User: The target is a protein-tyrosine-phosphatase from Strongyloidea: MDYSLPGVEHPQHESLAFRSISAETLANEIRRLGPEGFNKRYVLVDCRYPYEYDGGHVKCAVNIHDQNELEGVFFPKDQNHPIWSRIPIFYCEFSQKRGPGMALALRSIDRIRNEFNYPKVDYAEMYLLDHGYRKFWNDGCYKVFPFRNSRPMWQCPLNNSLSPRVSGPSSMGVLWGADHESDIRFLNIIDYGRYG
The starting nanobody, numbered sequentially like the target: QVQLQESGGGLVQPGGSLRLSCAASGSSISDYILGWYRQPPGKQREWVATITRGGRTHYADSVKGRFAISRDNAKNTVYLQMNDLKPEDTAVYYCNAAEDFRSSWGQGTQVTVSS

Modelled complex:
Amino acid sequence: MDYSLPGVEHPQHESLAFRSISAETLANEIRRLGPEGFNKRYVLVDCRYPYEYDGGHVKCAVNIHDQNELEGVFFPKDQNHPIWSRIPIFYCEFSQKRGPGMALALRSIDRIRNEFNYPKVDYAEMYLLDHGYRKFWNDGCYKVFPFRNSRPMWQCPLNNSLSPRVSGPSSMGVLWGADHESDIRFLNIIDYGRYG
Amino acid sequence: QVQLQESGGGLVQPGGSLRLSCAASGSSISDYILGWYRQPPGKQREWVATITRGGRTHYADSVKGRFAISRDNAKNTVYLQMNDLKPEDTAVYYCNAAEDFRSSWGQGTQVTVSS
């Protein structure tokens, strides 16, 4: 199986189930295809809690944090459903636990469903965003303008890189920025308990 | 697993107040990140408010300053106090309890703000 996107040299996770890609690789692919074209080729899965997703996420991402939803989403009864042709890309905040866990869960379901057609799987090519949403946001111009529900983000202000991207009274970019106190707080601020 | 049941919805005049409750059973809410979402007529469900396990709160801009989320772990209940209600707050309101790989949703309660 040949992967169509370049992987990072030193991924957080070594796995045969997925290839880890950089923030730059993901952002460039979204820019190259545009949101409509990207969604026709990929399904970008934000594996974080719903409030984290609603507070800001990578453009084009859908929120799936519950593994029990995977079979219904990726293996619908309708064999003509467009999801069958999509390439999954998973991420969470750091891509340390939830993102890799969801990717491995999808592969496990896929293998069980195809056990009598070995070595076939329905989602042979799939990706993990290396270092997750935090690194994607922190890398600056690699942002594909994180998009909160109903509130589009600003274009990357590389040509005006000193502006906070959203300097106007509408403040839409400020609401979605990493410096916005209401949505992107690291683990110390959010009582996650999930590393116990 | 946790099961959620909302109550407290109804018809209210603009400028009025309403308090929604979400009773949990099957598990303690102390282990969950809790939230309220709403679905206005003909629109997609949208996030309203979140309270973390540590008690920190987060609000959508459209409700900030008017709504308050709280939790009472002893009563296994989460609340949404809604003040200064506006017609655009009309929606079905849903309670959500989230953990690492799953979330649970209530059935929803209708809030109608109409003169």
């Amino acid at each position: 199986m040949d992967y169509s996107l370049p992987g990072v040299e030193h991924p957080q996770h070594e796995s045969l189930a997925f290839r880890s890609i950089s923030a730059e690789t993901l952002a460039n692919e979204i820019r190259r295809l545009g949101p409509e074209g990207f969604n026709k080729r990929y399904v970008l899965v934000d594996c974080r809690y719903p409030y984290e997703y609603d507070g800001g996420h990578v453009k084009c991402a859908v929120n799936i944090h519950d593994q029990n939803e995977l079979e219904g989403v990726f293996f619908p009864k309708d064999q003509n459903h467009p999801i069958w042709s999509r390439i999954p890309i998973f991420y969470c905040e750091f891509s340390q636990k939830r993102g890799p866990g969801m990717a491995l869960a999808l592969r496990s379901i896929d293998r069980i469903r195809n056990e009598f057609n070995y070595p076939k799987v329905d989602y042979a090519e799939m990706y993990l965003l290396d270092h997750g949403y935090r690194k994607f946001w922190n890398d600056g111009c690699y942002k594909v303008f994180p998009f909160r529900n109903s509130r589009p983000m600003w274009q990357c202000p590389l040509n005006n890189s000193l502006s906070p991207r959203v300097s106007g009274p509408s403040s839409m970019g400020v609401l979605w920025g990493a410096d916005h106190e209401s949505d992107i707080r690291f683990l110390n601020i959010i009582d996650y308990g999930r590393y116990g | 697993q946790v099961q959620l049941q909302e109550s407290g919805g109804g018809l209210v005049q603009p400028g009025g107040s309403l308090r929604l409750s979400c009773a949990a059973s099957g598990s303690s809410i102390s282990d969950y990140i809790l939230g309220w979402y709403r679905q206005p007529p003909g629109k997609q469900r949208e996030w309203v408010a979140t309270i973390t396990r540590g008690g920190r709160t987060h609000y959508a801009d459209s409700v900030k300053g008017r709504f308050a989320i709280s939790r009472d772990n002893a009563k296994n209940t989460v609340y949404l106090q809604m003040n200064d209600l506006k017609p655009e707050d009309t929606a079905v309101y849903y309670c959500n309890a989230a953990e690492d790989f799953r979330s649970s949703w209530g059935q929803g309660t209708q809030v109608t703000v109409s003169s």

Model: All structures and binding outcomes here are computed, and none has been measured.

User: Can I order the nanobody with I to V at position 33, T to S at 52 and R to L at 53 without losing binding?

Model: No, binding likely drops. Neither the start nor this mutant settles reliably on the target, so contacts cannot explain why.

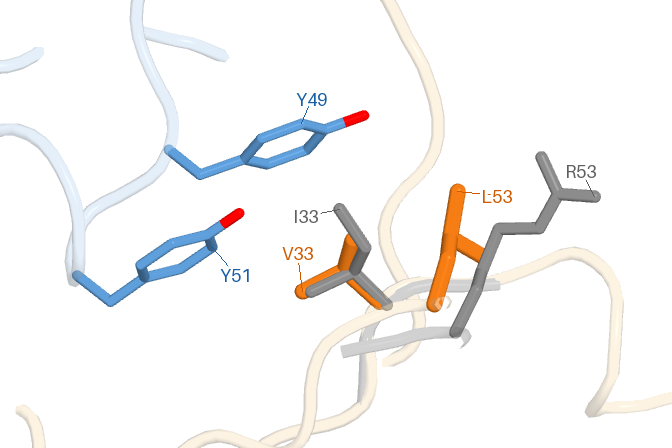
Binder V33 and L53 near target Y49 and Y51, with old side chains gray, new ones orange and target residues blue. Each close-up shows one of several predicted models, with close polar atoms joined by dashes; the text follows the consensus of the predictions, so the two can differ.

User: What do D to Y at 100, F to R at 101 and S to D at 103 do to the complex?

Model: They are predicted to weaken it. Rearranging these CDR3 charges yields no dependable binding mode.

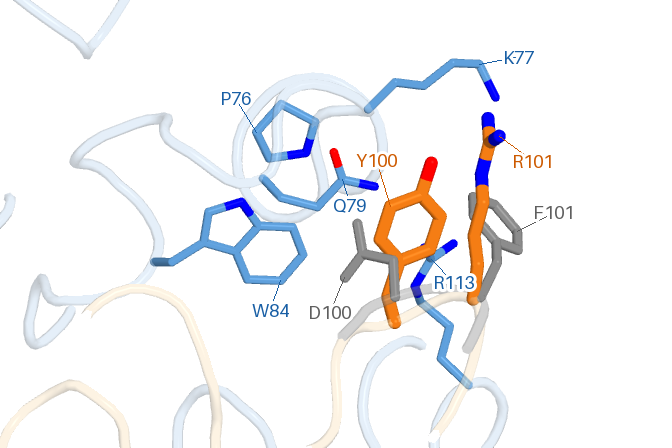
Binder Y100 and R101 with target P76, K77, W84 and R113.

User: Would G to F at 54, F to P at 101 and R to E at 102 be a step backward?

Model: Yes, predicted binding worsens. Losing glycine and adding proline can restrict CDR2 and CDR3, but the placement is too uncertain to show a cause.

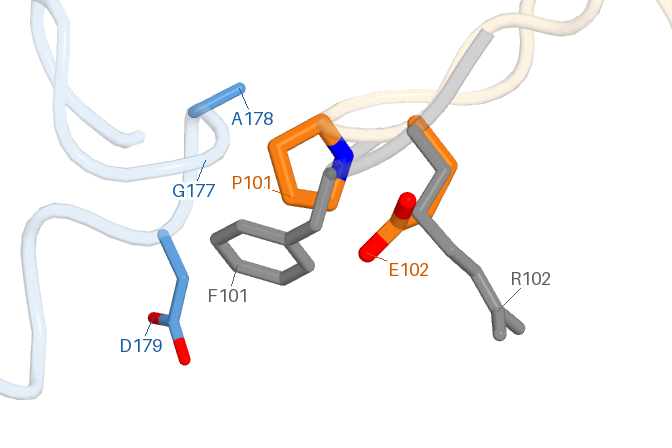
Binder P101 and E102 with target G177, A178 and D179.

User: With I to A at 33, T to K at 50, T to I at 52 and S to D at 103, is it stronger or weaker?

Model: Weaker, by prediction. All three CDRs change, yet no trustworthy interface emerges.

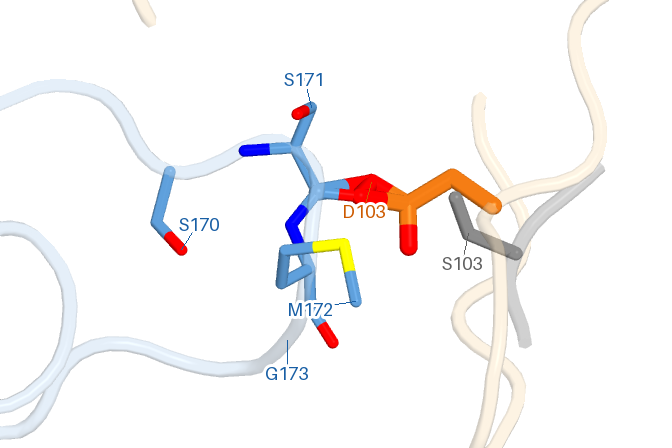
Binder D103 with target S170 through G173.

User: Does the mutant with F to W at 101, R to Y at 102 and S to K at 103 hold on as well?

Model: No, it is expected to hold less well. Larger aromatics can bury more surface, but this CDR3 finds no definite site.

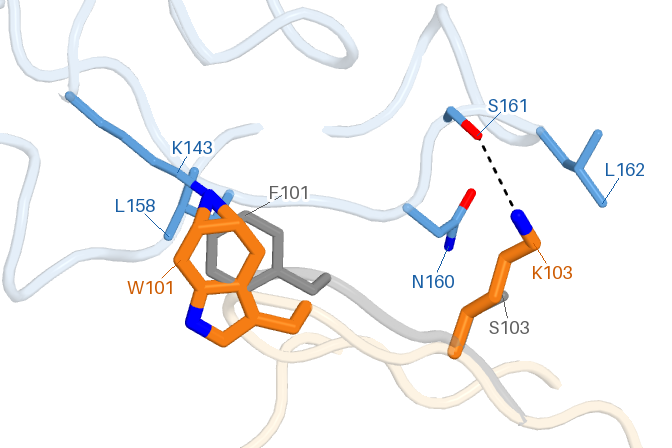
Binder W101 and K103 with target K143, L158 and L162.

User: Do I to V at 33, E to W at 99 and F to Y at 101 strengthen binding?

Model: Yes, predicted binding strengthens greatly, and a well-defined interface appears. In CDR1, V33 rests against target Y49, which W99 in CDR3 only grazes. Binder Y101 forms a backbone-to-backbone hydrogen bond with target Q67 and lies against Q67, R98, G101 and M102, a surface that plausibly suits a flat ring. No mutation earns the credit alone, but all three carry forward in the running best.

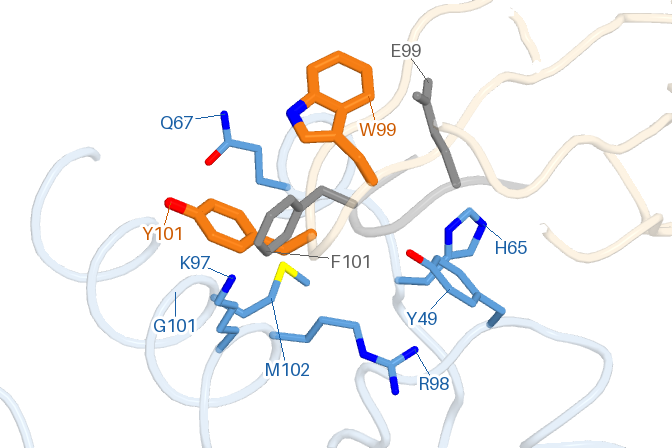
Binder W99 and Y101 with target Y49, Q67, R98, G101 and M102.

User: Can I add G to E at 54 and R to S at 56 without losing binding?

Model: Yes, binding should improve. Neither CDR2 position holds a lasting target contact before or after, so any benefit may come indirectly, through loop shape or a more negative charge. Both join the running best.

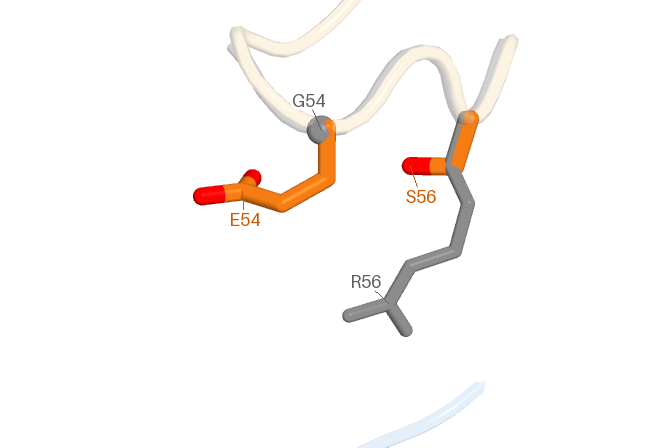
Binder E54 and S56, with no target residue close enough to draw.

User: What do T to N at 50, D to E at 100 and R to G at 102 do to the complex?

Model: They weaken it sharply in the prediction, leaving no reliable arrangement. In the running best, T50 leans on target Y51, D100 makes a backbone hydrogen bond to target Y49, and R102 brushes target H65 and Q67. Asparagine lacks threonine's methyl group and glycine loosens a loop, either of which might matter.

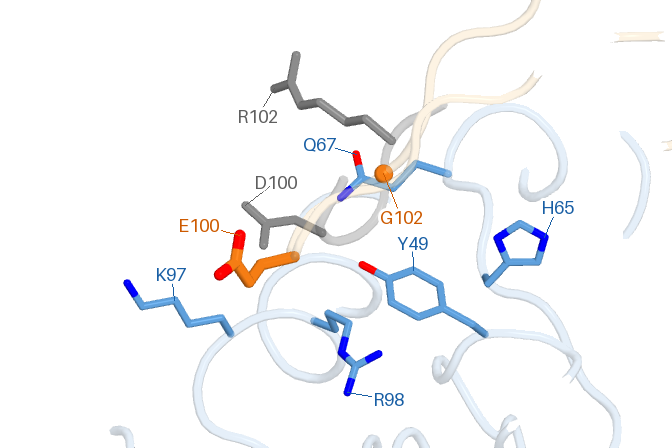
Binder E100 and G102 with target Y49, H65, Q67 and K97.

User: Would V to L at 33, A to S at 98 and D to A at 100 be a step backward?

Model: Yes, predicted binding worsens greatly and the docking becomes uncertain. All three original residues meet target Y49, V33 and A98 by packing and D100 by its hydrogen bond. Extra bulk at 33 or polarity at 98 may spoil the fit around that ring.

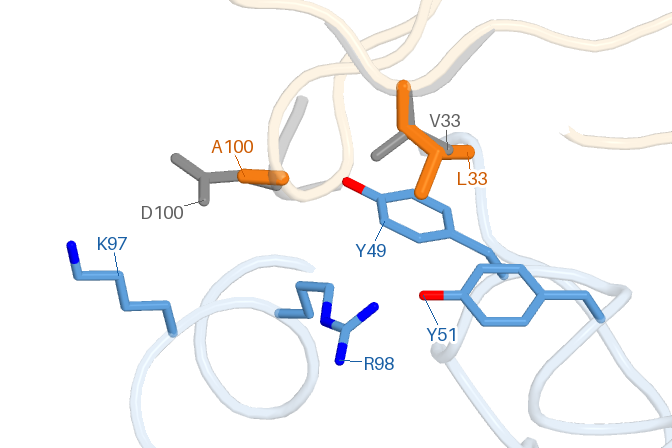
Binder L33 and A100 with target Y49, Y51, K97 and R98.

User: With A to I at 98, R to L at 102 and S to N at 103, is it stronger or weaker?

Model: Much weaker, as modelled, with no settled interface. Isoleucine may crowd target Y49 where alanine fits, and asparagine may not reproduce the hydrogen bond from binder S103 to target D66.

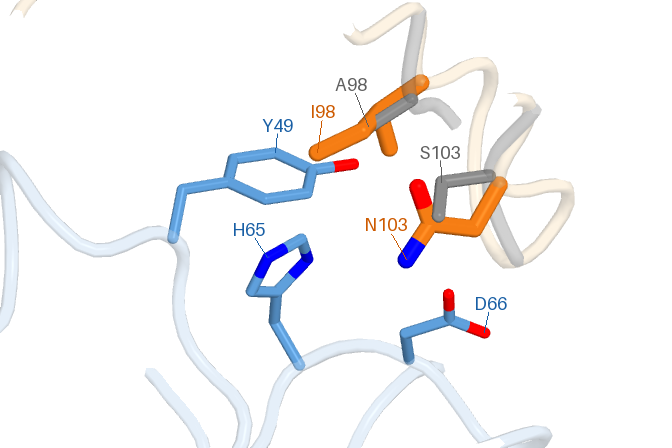
Binder I98 and N103 with target Y49, H65 and D66.

User: Does the mutant with I to V at 29 and S to T at 30 hold on as well?

Model: Yes, about as well, by prediction. These conservative CDR1 changes involve no persistent target contact, old or new. The running best stays unchanged.

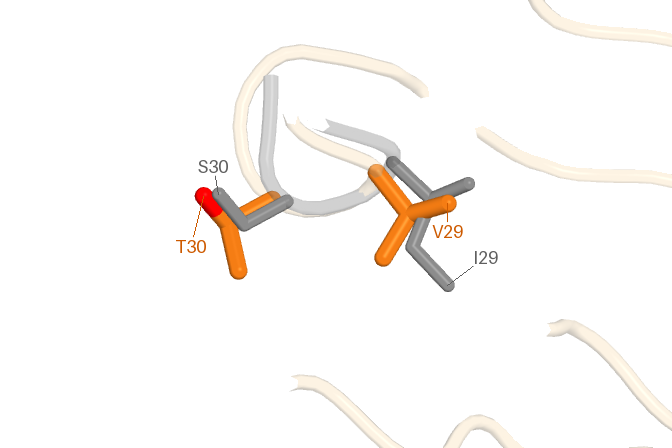
Binder V29 and T30, with no target residue close enough to draw.

User: Do V to A at 33 and D to T at 100 strengthen binding?

Model: No, predicted binding gets far weaker and the binder loses its clear placement. Alanine offers target Y49 less surface than valine. Threonine could keep a backbone bond, but removes a negative charge near target K97.

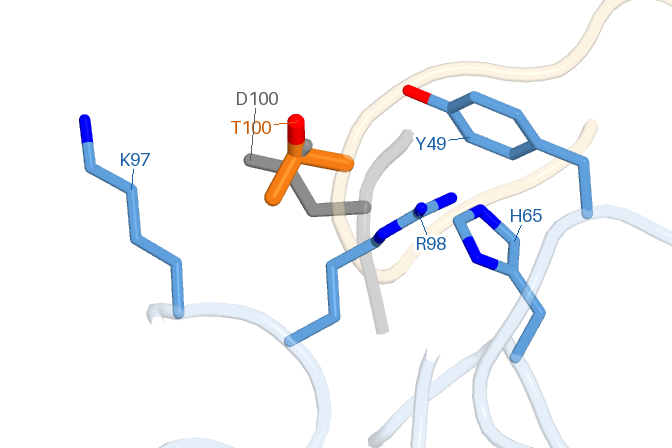
Binder T100 with target Y49, H65, K97 and R98.

User: Can I order Y to I at 101 and S to K at 103 without losing binding?

Model: No, binding likely drops steeply, and no convincing complex remains. Branched isoleucine probably cannot cover target Q67, G101 and M102 as a ring does. Lysine could complement target D66 in charge, but may be too long to replace serine.

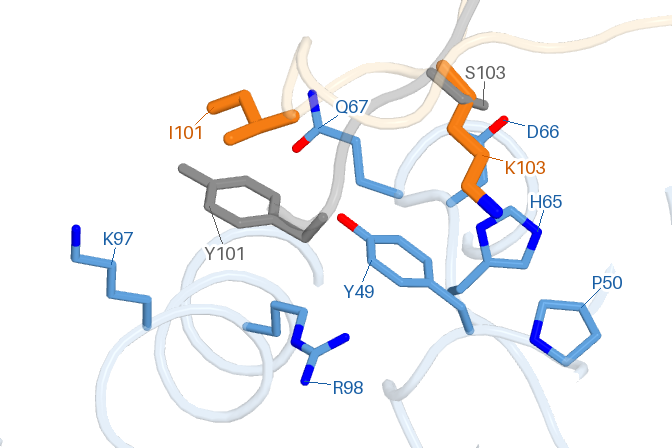
Binder I101 and K103 with target D66, Q67, K97 and R98.

User: What do T to N at 52, D to E at 100 and Y to P at 101 do to the complex?

Model: They are expected to weaken it severely, leaving the docking unresolved. Binder T52 normally packs against target Y51. Proline at 101 removes both the aromatic ring and the backbone NH, which could undo the pairing with target Q67.

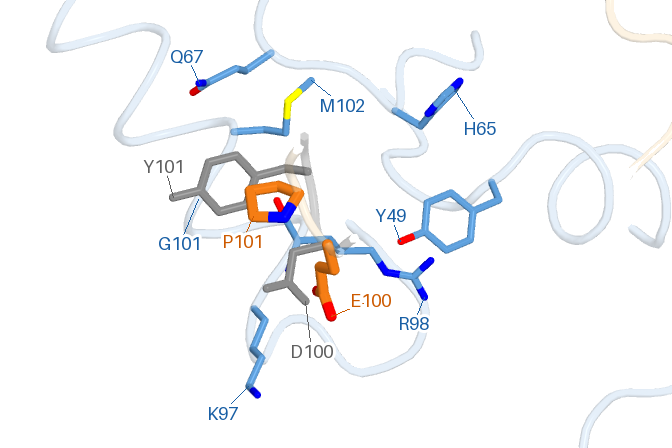
Binder E100 and P101 with target Y49, Q67, G101 and M102.

User: Would V to I at 33, S to R at 56 and W to E at 99 be a step backward?

Model: Yes, a large one in predicted binding. With these starting residues restored, I33 still packs against target Y49, E99 skims it, and R56 has no stable contact. However, the binder shifts: its T52 leaves target Y51, while its R45 gains a salt bridge to target E69. Y101 is still present, so that ring apparently needs support from other positions.

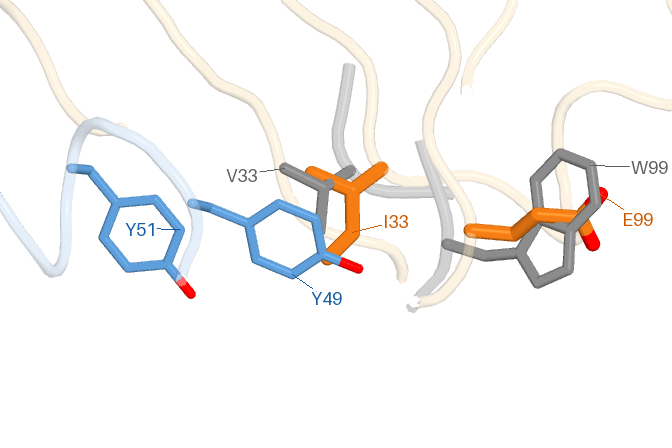
Binder I33 and E99 with target Y49 and Y51.

User: With N to T at 96, Y to T at 101 and S to L at 103, is it stronger or weaker?

Model: Far weaker, by prediction, and without a credible binding mode. Binder N96 only touches target H65 lightly, so the other changes are likelier causes. Threonine covers less surface than tyrosine, and leucine's side chain cannot hydrogen-bond to target D66.

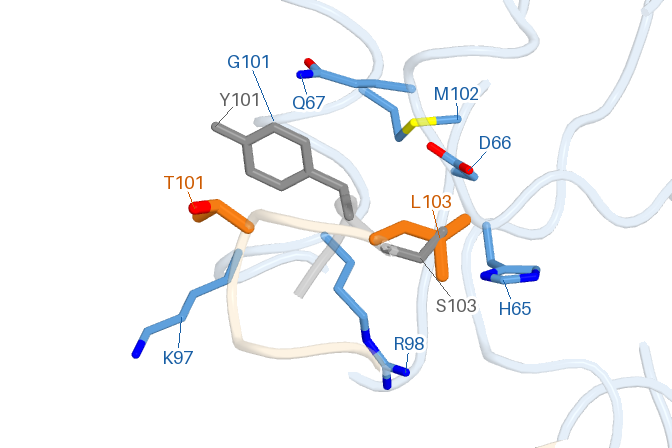
Binder T101 and L103 with target D66, Q67, G101 and M102.

User: Does the mutant with S to T at 30, L to M at 34, T to I at 57 and Y to W at 101 hold on as well?

Model: Yes, and it is predicted to hold even better. Positions 30, 34 and 57 make no sustained target contact either way. Binder W101 keeps the backbone pairing with target Q67 and adds another hydrogen bond to it. It still covers target Q67, G101 and M102, and now meets K97 instead of R98. The larger ring plausibly helps, though it is not tested alone, and it did not rescue the earlier mutant carrying Y102 and K103. All four mutations carry forward.

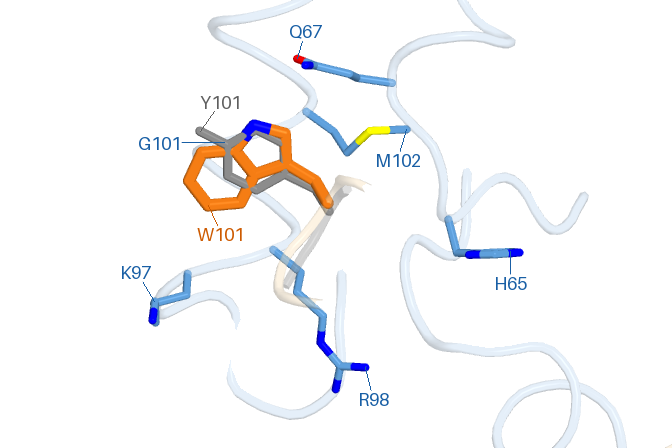
Binder W101 with target Q67, K97, R98, G101 and M102.

User: Which design is best overall, and what does this target want?

Model: That mutant is best, with predicted binding far above the start: QVQLQESGGGLVQPGGSLRLSCAASGSSITDYVMGWYRQPPGKQREWVATITREGSIHYADSVKGRFAISRDNAKNTVYLQMNDLKPEDTAVYYCNAAWDWRSSWGQGTQVTVSS

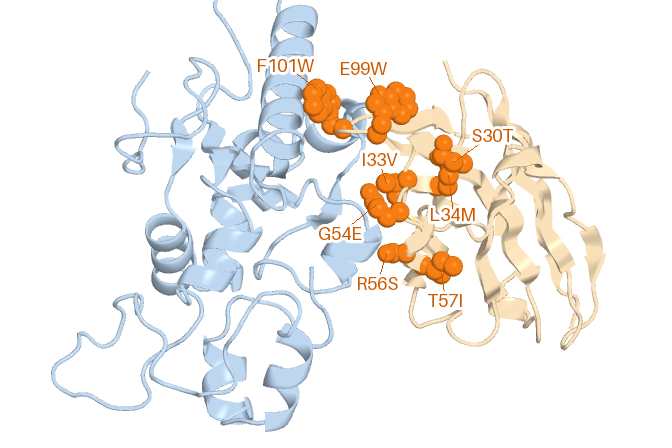
The whole final complex, target pale blue and binder pale orange, with changed side chains as orange spheres.

The predictions favor compact side chains around two target tyrosines: binder V33 and A98 against Y49, and T50 and T52 against Y51. Binder H58 also packs against Y51, while framework Y37 and W47 cover target P50.

In CDR3, they favor a large aromatic at 101, with its backbone free to pair with target Q67. Short, acidic D100 bonds to target Y49 and forms a salt bridge with K97. Small, polar S103 joins framework W105 in hydrogen-bonding to target D66. W99, E54 and S56 belong to the favored combinations despite little or no contact.

They disfavor resizing V33, enlarging A98 or S103, replacing D100, and putting a nonaromatic residue at 101. Each of those changes comes bundled with others, so their individual costs remain inferences.